# Reshaping an antibody Fv on exodeoxyribonuclease III

The target was exodeoxyribonuclease III from Pseudocrenilabrinae, a member of a family of DNA-repair nucleases; the sequence may be one domain of it.

Target: HGVKPVCFNNLSIMSWNVKGLNNSIKKNKILSFIKSKKCDIAFVQETHLLPQDSQKLCMGWVGYVGAASGTSKSRGVATLIGKHLQFKCIQKSKDDAGRMMLMLCEIQGKTVILANVYDECPYRPFSRSSMGSTKSFPERLYNTVRLF

The binder was an antibody Fv, a heavy-chain and a light-chain variable domain, each numbered sequentially from its own first residue.

Starting design: VH: DVQLQESGPSLVKPSQTLSLTCSVTGDSISSNIWSWIRKFPGNRLEYMGYVFAEGIAFYNPSLKSRISITRDTSKNQYYLDLNSVTTEDTATYYCANYPLAYWGQGTLVTVSA VL: DIVLTQSPATLSVTPGNSVSLSCRASQSVDKLLHWYQQKSHESPRLLIKAATYRDSGIPSRFSGSGSGTDFTLSINSVETEDFGMYFCQQSEDDNPTFGGGTKLEIK

Predicted structure:
């Protein structure tokens, strides 16, 4: 059975710092709340989940989970993708501390970057040129969807 | 159609910095992921690293102390800098639009005294 | 690092016959496994993305299968233009890696 495509212009996206998901009752309440808001994509921060436990978030409305884990007591991000979306993951990029998950994806046939960032440590890349470069640097990376 | 073209020196001396430019036409580098890959003699491919549109770069751990990948969106170009090269860095260097199928034609860089 | 082991290293085939190329990952890469062809003096060409999806313009005789750690590229009825190197590549984490390659050559 095929899933009807959701129009890309109508995607509902949510970001939420949940401060721990190790409790199964809290986990179910959070997933149900996100579903009640009819979110297609959710960025969740401070999961406190180890890698195998992060994948257990793939339940109910959730068809795909992209996660970067911290410890069982700190950090961790998880990007939750609704199972009704036409979705392919092409590349996952994450930090080892569980502060950032970047996904290059195709959603409804369009190439999209999904960024999920725990806003504790801003990311500041450097330019190629020497100290005299006029290139700007981003001060912070925030949760975002980048269309292509 | 997206097209990528590598440019830079074909010969670099040991201990110097190898600097290459990838010029992109047909799409903006402010989108997607942009990569550097190299092919050693003997048909071994190595993924060197990649940069997101925001300038966030990820590097092969074996190169992390020596590599920098940057971009200039106003010129629609991105760059490879590999410091402190040795003869073991002799390879054909490719830029590519990872992993969506656009590759440059490659440029052979020889590291020789 | 996620190690991708391709087998066989060389595969000799008569045009018209079918072949399968194997790629095994040292740990699960889910479906984030891609296949490339590289002919002599050419740049690599993407064949299959995300384990099973042919890239635009790739002939239907190429197909991919697998998930997790075991992946296969199949070429049904090999043509003379198919000879060359084949590489798998994973993108499950922030350090993408290539397999060592399989050389497909005329028998």
């Amino acid at each position: 059975h095929g899933v009807k495509p959701v129009c890309f212009n109508n995607l509902s996206i949510m970001s939420w710092n949940v401060k721990g998901l190790n409790n199964s009752i809290k986990k179910n309440k959070i997933l149900s709340f996100i579903k009640s808001k009819k979110c297609d994509i959710a960025f969740v921060q401070e999961t406190h989940l180890l890698p195998q436990d992060s994948q257990k978030l793939c339940m109910g409305w959730v068809g795909y989970v992209g996660a970067a884990s911290g410890t069982s007591k700190s950090r961790g991000v998880a990007t939750l993708i609704g199972k009704h979306l036409q979705f392919k993951c092409i590349q996952k990029s994450k930090d080892d501390a569980g502060r950032m998950m970047l996904m290059l994806c195709e959603i409804q046939g369009k190439t999209v970057i999904l960024a999920n960032v725990y806003d504790e440590c801003p990311y500041r890349p450097f330019s190629r040129s020497s100290m005299g470069s006029t290139k700007s640097f981003p001060e912070r990376l925030y949760n975002t969807v980048r269309l292509f | 159609d997206v097209q990528l073209q590598e440019s830079g020196p074909s010969l670099v001396k040991p201990s110097q910095t190898l600097s290459l430019t990838c010029s992109v036409t047909g799409d903006s580098i402010s989108s997607n992921i942009w990569s550097w890959i190299r092919k050693f003699p003997g048909n071994r491919l190595e993924y060197m690293g990649y940069v997101f549109a925001e300038g966030i770069a990820f590097y092969n751990p074996s190169l992390k102390s020596r590599i920098s990948i940057t971009r200039d969106t106003s010129k629609n170009q991105y760059y490879l800098d590999l410091n402190s090269v040795t003869t073991e860095d002799t390879a054909t260097y490719y830029c590519a639009n990872y992993p969506l199928a656009y590759w440059g034609q490659g440029t052979l860089v020889t590291v020789s005294a | 690092d996620i190690v991708l082991t391709q087998s066989p290293a060389t595969l000799s085939v008569t045009p018209g016959n079918s072949v399968s190329l194997s790629c095994r990952a040292s740990q699960s890469v889910d479906k984030l496994l891609h296949w490339y062809q590289q002919k002599s003096h050419e740049s690599p060409r993407l064949l299959i993305k995300a384990a099973t999806y042919r890239d635009s313009g790739i002939p239907s005789r190429f197909s991919g299968s697998g998930s997790g750690t075991d992946f296969t590229l199949s070429i049904n009825s090999v043509e003379t233009e198919d000879f060359g190197m084949y590489f798998c590549q994973q993108s499950e984490d922030d350090n993408p890696t290539f397999g060592g390659g399989t050389k497909l050559e005329i028998k």

Everything here, structures and binding outcomes alike, was computed and not measured, so whether any of these designs really binds is unknown.

In the starting model, the two chains shared a strand-rich face of the target. On the heavy-chain side, Y50 hydrogen-bonded to target Q91 and S93, F52 and F58 lay against target S93 and L102, and E54 formed a salt bridge with target R146. On the light-chain side, L32 rested on target C89, I90, Q91 and K92, H34 hydrogen-bonded to the backbone of target I90, K49 paired with target E106, and E92 paired with target K92. So the site offered a greasy center with charged residues around it. Each variant below was built on the working design of its moment.

## 1. Heavy-chain L100→K and light-chain D30→E

Judged against the working design, heavy-chain L100→K with light-chain D30→E was predicted to confer improved binding to the target. Heavy-chain L100, in CDR-H3, had made no steady contact; K100 lay against target F148. Light-chain D30, in CDR-L1, had only grazed target Y64. E30 hydrogen-bonded to Y64, sat against it, and formed a salt bridge with target K92. The longer acidic side chain probably helped in reaching that lysine, but the whole pose also shifted, and the two mutations were not separated. Both were carried forward.

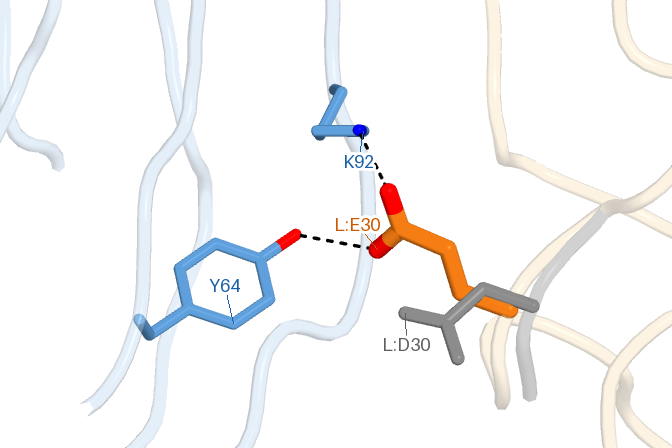
Light-chain D30→E with target Y64 and K92; the old side chain is gray, the new one orange and the target's residues blue. In every panel, a dashed line is a polar contact in that particular model; some don't hold up in repeat predictions, and the text doesn't count them.

## 2. Light-chain L32→I

If the binder underwent light-chain L32→I, its complex with the target was predicted to form more readily. This CDR-L1 residue sat over target C89, I90, Q91 and K92. I32 kept all of those neighbors except Q91, so an oily side chain still covered an oily patch. The pose moved as well: heavy-chain S31 now touched target F148, and light-chain D94 hydrogen-bonded to the backbone of target K94. Leucine and isoleucine are so alike in size and polarity that the benefit may have come through this resettling. I32 joined the working design.

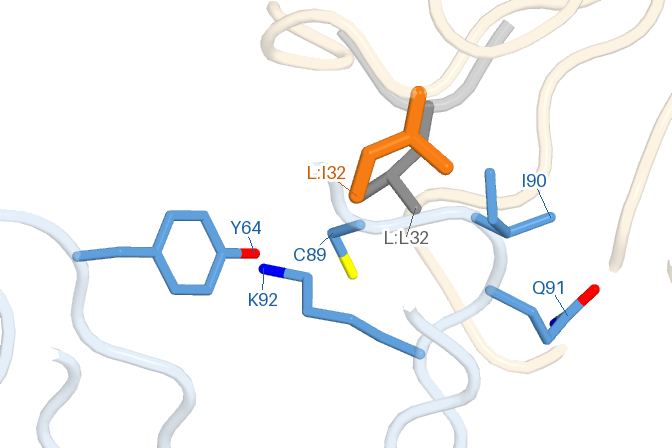
Light-chain L32→I beside target Y64, C89, I90, Q91 and K92.

## 3. Light-chain D94→P

Against the target, the light-chain D94→P variant was predicted to perform on par with the working design. In CDR-L3, D94 hydrogen-bonded to the backbone of target K94 and lay against that residue, but it also sat near target D96, a like charge. P94 gave up the hydrogen bond and touched target S93 instead. Losing a polar contact while removing a repulsion may have roughly cancelled out. D94 stayed.

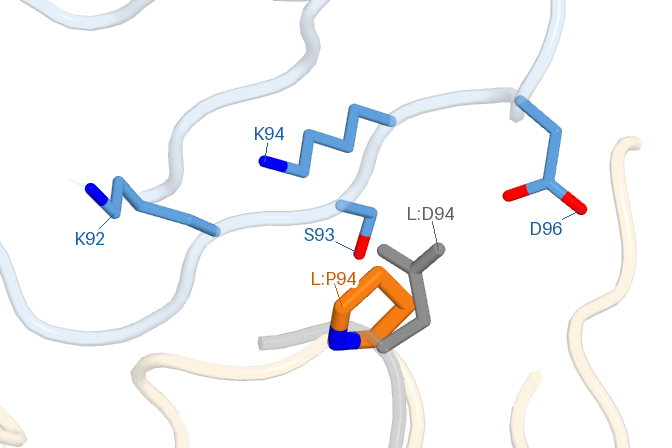
Light-chain D94→P with target K92, S93, K94 and D96.

## 4. Light-chain I32→Y and light-chain S91→Q

Judged against the working design, light-chain I32→Y with light-chain S91→Q was predicted to confer greatly diminished binding to the target. Before the change, I32 covered target C89, I90 and K92, while S91, in CDR-L3, hydrogen-bonded to target Q91 and shared a backbone-to-backbone hydrogen bond with target K92. Afterwards the model gave no pose firm enough to read contacts from. Both new side chains are much larger than the old ones, so crowding is a plausible cause, though the pair leaves open which mutation did the harm. Neither was kept.

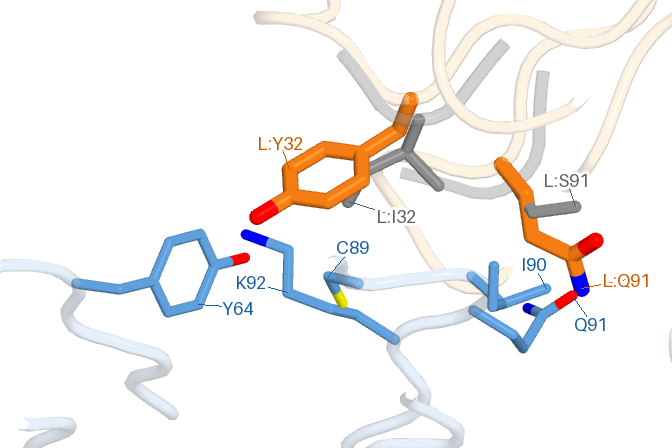
Light-chain I32→Y and S91→Q, with the variant laid onto the earlier design's pose, near target Y64, C89, I90, Q91 and K92.

## 5. Heavy-chain E54→W and light-chain Y53→D

If the binder underwent heavy-chain E54→W and light-chain Y53→D, its complex with the target was predicted to form about as readily. In CDR-H2, E54 had held its salt bridge with target R146 and touched L141; W54 turned to target I113 and A115. In CDR-L2, Y53 had rested on target K88. D53 stayed there and added a salt bridge, but came close to target E106, another acid. Tryptophan's nonpolar contacts may have made up for the lost charge pair. The working design was unchanged.

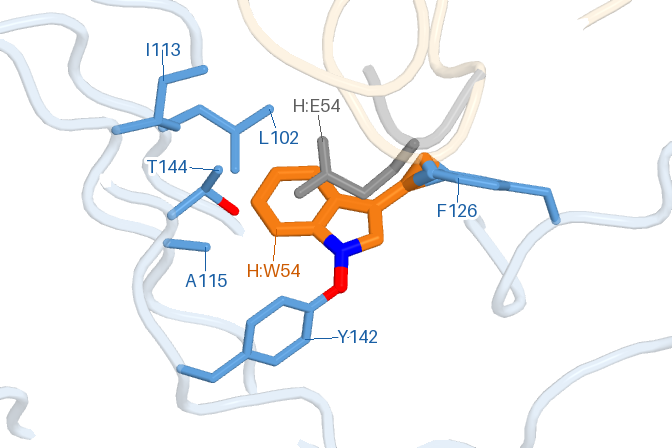
Heavy-chain E54→W, with the old binder laid onto the new pose, near target L102, I113, A115, F126, Y142 and T144.

## 6. Light-chain Y53→D

Against the target, the light-chain Y53→D variant, now tested alone, was predicted to perform on par with the working design. The contacts repeated: Y53 had rested on target K88, and D53 paired with that lysine while sitting near target E106. Attraction to one and repulsion from the other may have offset each other. With this mutation neutral by itself, the previous result suggests that E54→W cost little too. Y53 stayed.

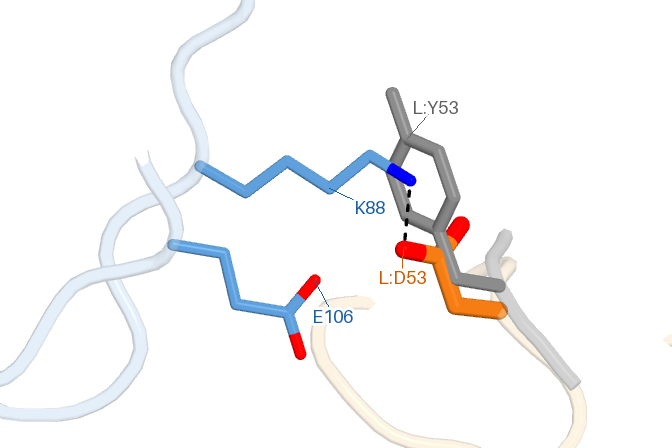
Light-chain Y53→D with target K88 and E106.

## 7. Heavy-chain Y50→G and heavy-chain F52→M

Judged against the working design, heavy-chain Y50→G with heavy-chain F52→M was predicted to confer diminished binding to the target. Both residues lie in CDR-H2. Y50 had hydrogen-bonded to target Q91 and S93 and lain against both; G50, with no side chain, made no steady contact. F52 had covered target S93, L102 and I113, whereas M52 kept only L102. The pose shifted, and a new hydrogen bond from light-chain D94 to target S93 evidently did not compensate. Two aromatic rings were lost together, so their separate shares are unknown. Both originals stayed.

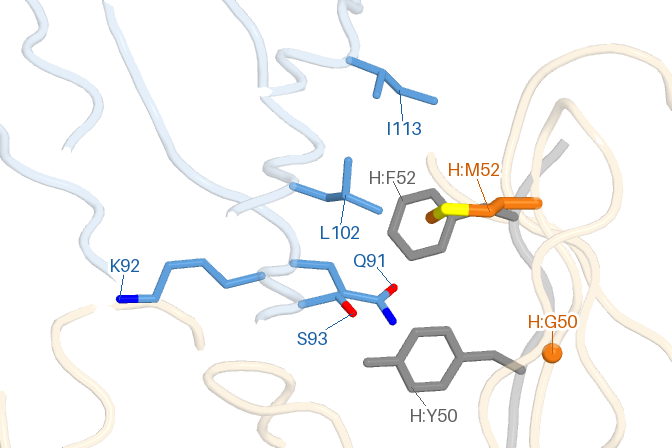
Heavy-chain F52→M and Y50→G with target Q91, K92, S93, L102 and I113.

## 8. Heavy-chain Y98→T

If the binder underwent heavy-chain Y98→T, its complex with the target was predicted to form about as readily. This CDR-H3 tyrosine had touched target I90 and L104; the smaller T98 kept only L104. Nearby, heavy-chain Y50 lost its hydrogen bond to target Q91, while heavy-chain I56 exchanged target M100 for F137. On contacts alone a loss might have been expected, and they do not explain why none was predicted. Y98 stayed.

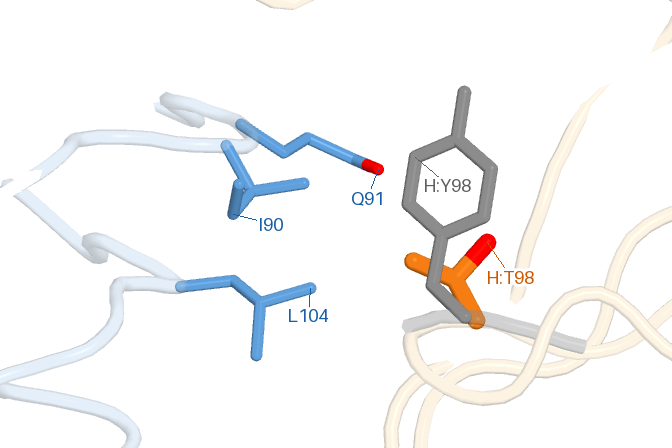
Heavy-chain Y98→T with target I90, Q91 and L104.

## 9. Heavy-chain E54→Q and light-chain E92→Y

Against the target, the variant with heavy-chain E54→Q and light-chain E92→Y was predicted to perform on par with the working design. Each mutation removed a salt bridge. E54 had paired with target R146, and uncharged Q54 touched only target L141. In CDR-L3, E92 had paired with target K92, and Y92 merely lay against it. The pose shifted, which may have softened the losses, but the contacts do not settle the matter. Both glutamates stayed.

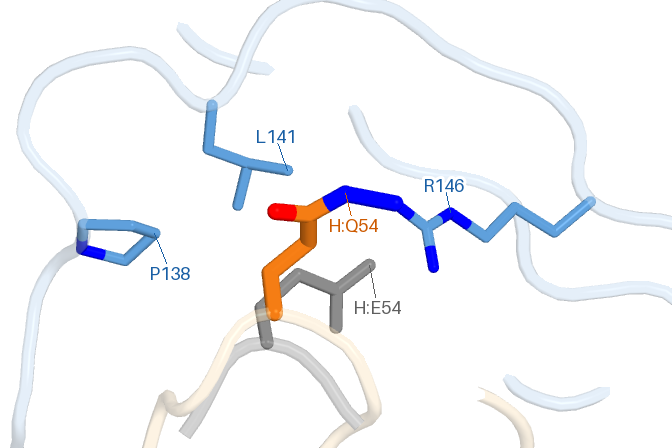
Heavy-chain E54→Q with target P138, L141 and R146.

## 10. Light-chain Y53→S

Judged against the working design, light-chain Y53→S was predicted to confer no real change in binding to the target. Even the small S53 still touched target K88, the only residue Y53 had contacted. An aromatic ring, an acid and now a short polar side chain had all scored alike here, which suggests that this edge of the interface asks little of the side chain. Y53 stayed.

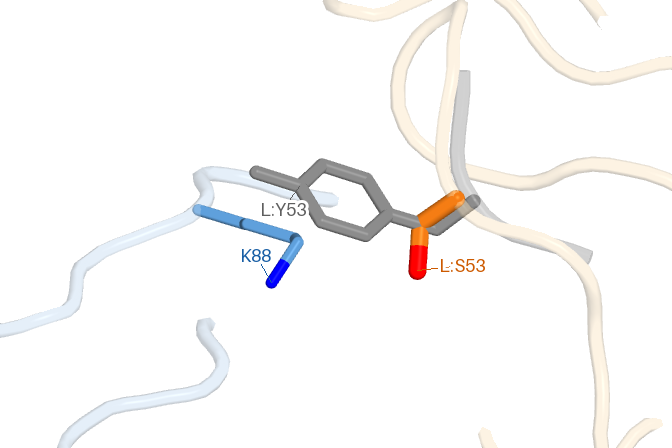
Light-chain Y53→S with target K88.

## 11. Heavy-chain A53→P and heavy-chain I56→P

If the binder underwent heavy-chain A53→P and heavy-chain I56→P, its complex with the target was predicted to form more readily. In CDR-H2, A53 had made no steady contact, while P53 lay against target I113 and R146. I56 had touched target M100 and L141; P56 touched those two plus L102, F137 and P138. Next door, heavy-chain A57 gained a backbone-to-backbone hydrogen bond with target S136. Proline is nonpolar and rigid, which may have suited a loop lying on a greasy surface. The mutations came together, so the credit is shared. Both entered the working design.

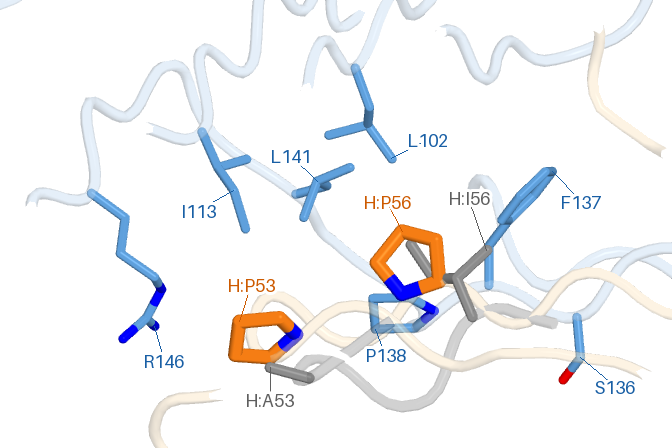
Heavy-chain I56→P and A53→P with target L102, I113, S136, F137, P138, L141 and R146.

## 12. Heavy-chain F52→W and light-chain D94→S

Against the target, the variant with heavy-chain F52→W and light-chain D94→S was predicted to perform on par with the working design. W52 kept the contacts of F52 with target S93, L102 and I113, and added M103, L104 and a hydrogen bond to S93. Meanwhile heavy-chain Y50 lost its contacts with target Q91. D94 had by now formed a salt bridge with target K135; S94 lost it but still hydrogen-bonded to the backbone of target K94. The larger ring's gains may have been spent on these losses. F52 and D94 stayed.

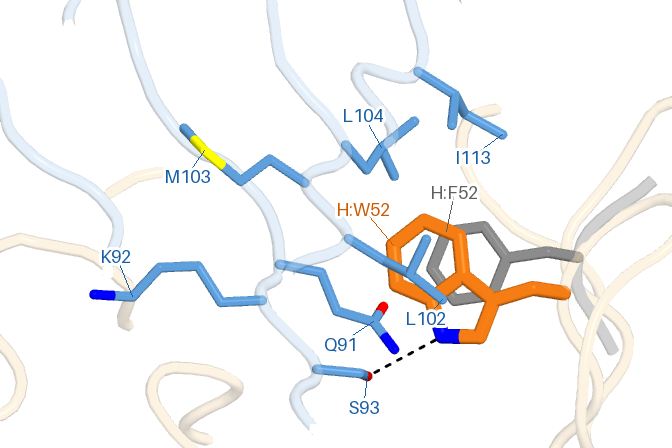
Heavy-chain F52→W with target Q91, K92, S93, L102, M103, L104 and I113.

## 13. Heavy-chain S31→L and heavy-chain P56→R

Judged against the working design, heavy-chain S31→L with heavy-chain P56→R was predicted to confer diminished binding to the target. In CDR-H1, L31 settled on target F148, which S31 had only grazed. At position 56, though, R56 kept just target M100 of the five residues P56 had covered. The backbone bond between heavy-chain A57 and target S136 went too, as did the salt bridge from heavy-chain E54 to target R146. A charged side chain probably fits poorly against so nonpolar a patch, though the pair was not separated. Both originals stayed.

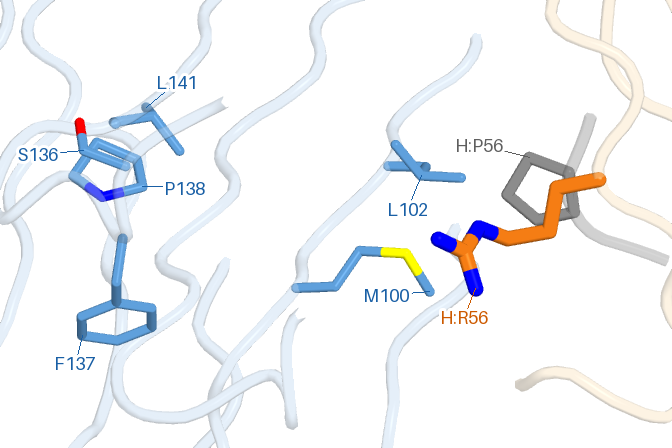
Heavy-chain P56→R with target M100, L102, S136, F137, P138 and L141.

## 14. Heavy-chain G55→E and light-chain S91→A

If the binder underwent heavy-chain G55→E and light-chain S91→A, its complex with the target was predicted to form less readily. G55 had made only fleeting contact in CDR-H2, and E55 did no better. S91 had hydrogen-bonded to target Q91 through both its backbone and its side chain; A91 lost both bonds, keeping the backbone pairing with target K92. Heavy-chain P56 also lost target M100, L102 and P138 as the pose shifted. Alanine cannot replace serine's hydroxyl, but either mutation could have contributed. Neither was kept.

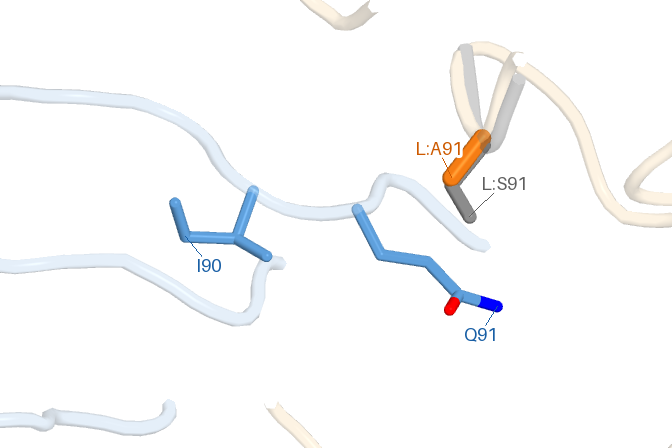
Light-chain S91→A with target I90 and Q91.

## 15. Heavy-chain A57→S and light-chain D94→W

Against the target, the variant with heavy-chain A57→S and light-chain D94→W was predicted to perform on par with the working design. S57 kept the backbone-to-backbone hydrogen bond with target S136, which does not depend on the side chain. W94 gave up the salt bridge with target K135 but lay against S93, T134 and K135, and its backbone paired with that of target K92. Broad aromatic contact may have stood in for the lost charge. A57 and D94 stayed.

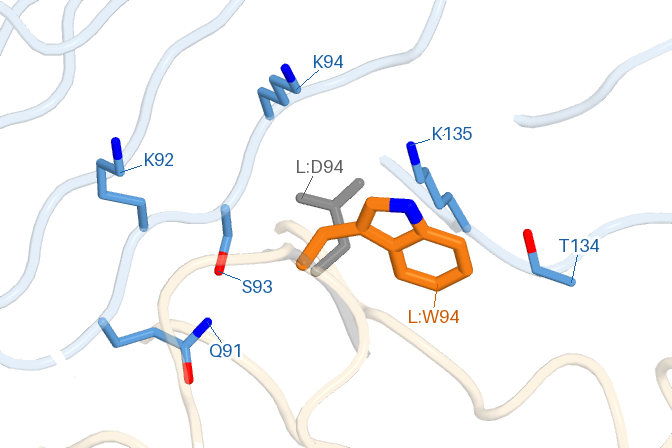
Light-chain D94→W with target Q91, K92, S93, K94, T134 and K135.

## 16. Heavy-chain P56→L and light-chain S91→E

Judged against the working design, heavy-chain P56→L with light-chain S91→E was predicted to confer greatly diminished binding to the target. L56, though nonpolar, kept only target M100, and the neighboring backbone bond from heavy-chain A57 to target S136 disappeared. E91 lost both of serine's hydrogen bonds to target Q91. Greasiness alone evidently did not preserve the contacts of P56; its compact, rigid shape may matter. The pair leaves the blame undivided. Both originals stayed.

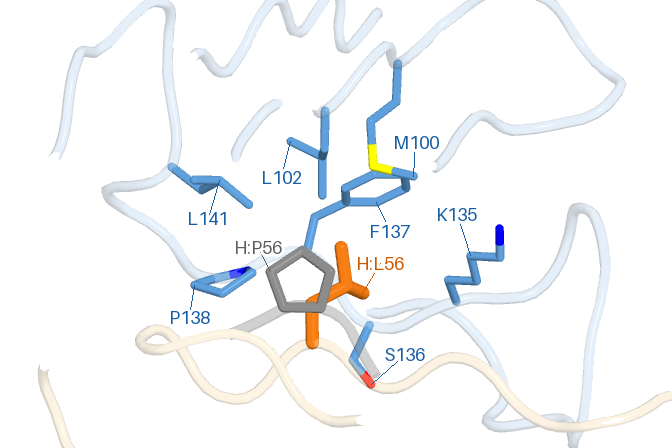
Heavy-chain P56→L with target M100, L102, K135, S136, F137, P138 and L141.

## The final design and what this target wants

The overall best was the working design set by heavy-chain A53→P and I56→P, which also carried heavy-chain L100→K and light-chain D30→E and L32→I. It was predicted to bind far better than the starting design.

Final design: VH: DVQLQESGPSLVKPSQTLSLTCSVTGDSISSNIWSWIRKFPGNRLEYMGYVFPEGPAFYNPSLKSRISITRDTSKNQYYLDLNSVTTEDTATYYCANYPKAYWGQGTLVTVSA VL: DIVLTQSPATLSVTPGNSVSLSCRASQSVEKILHWYQQKSHESPRLLIKAATYRDSGIPSRFSGSGSGTDFTLSINSVETEDFGMYFCQQSEDDNPTFGGGTKLEIK

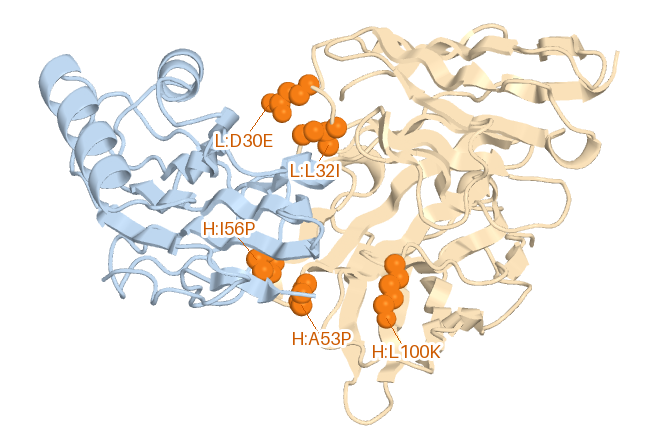
The whole final complex, with the target pale blue, the binder pale orange and the side chains that differ from the start shown as orange spheres.

For the heavy chain, the predictions favor a nonpolar CDR-H2 against target L102, I113, F137 and L141. Position 52 appears to want a large aromatic: tryptophan held level, while methionine appeared only in a losing pair with Y50→G. Tyrosine at 50 looks worth keeping for its bonds to target Q91 and S93. Proline at 56, introduced with proline at 53, is the best supported choice there; arginine and leucine both came in losing pairs. Position 54 tolerated the loss of its charge.

For the light chain, they favor a modest aliphatic residue at 32 over target C89 and I90, and glutamate at 30 within reach of target Y64 and K92. Serine at 91 deserves caution: glutamine, alanine and glutamate all appeared in losing variants, though never alone. Positions 53 and 94 accepted quite different side chains, so they offer freedom more than leverage. H34 and K49 made steady contacts but were never varied, so their importance remains untested.

What to avoid, on these predictions, is bulk or charge at light-chain 91, charge at heavy-chain 56, and stripping the aromatic rings from heavy-chain 50 and 52 together.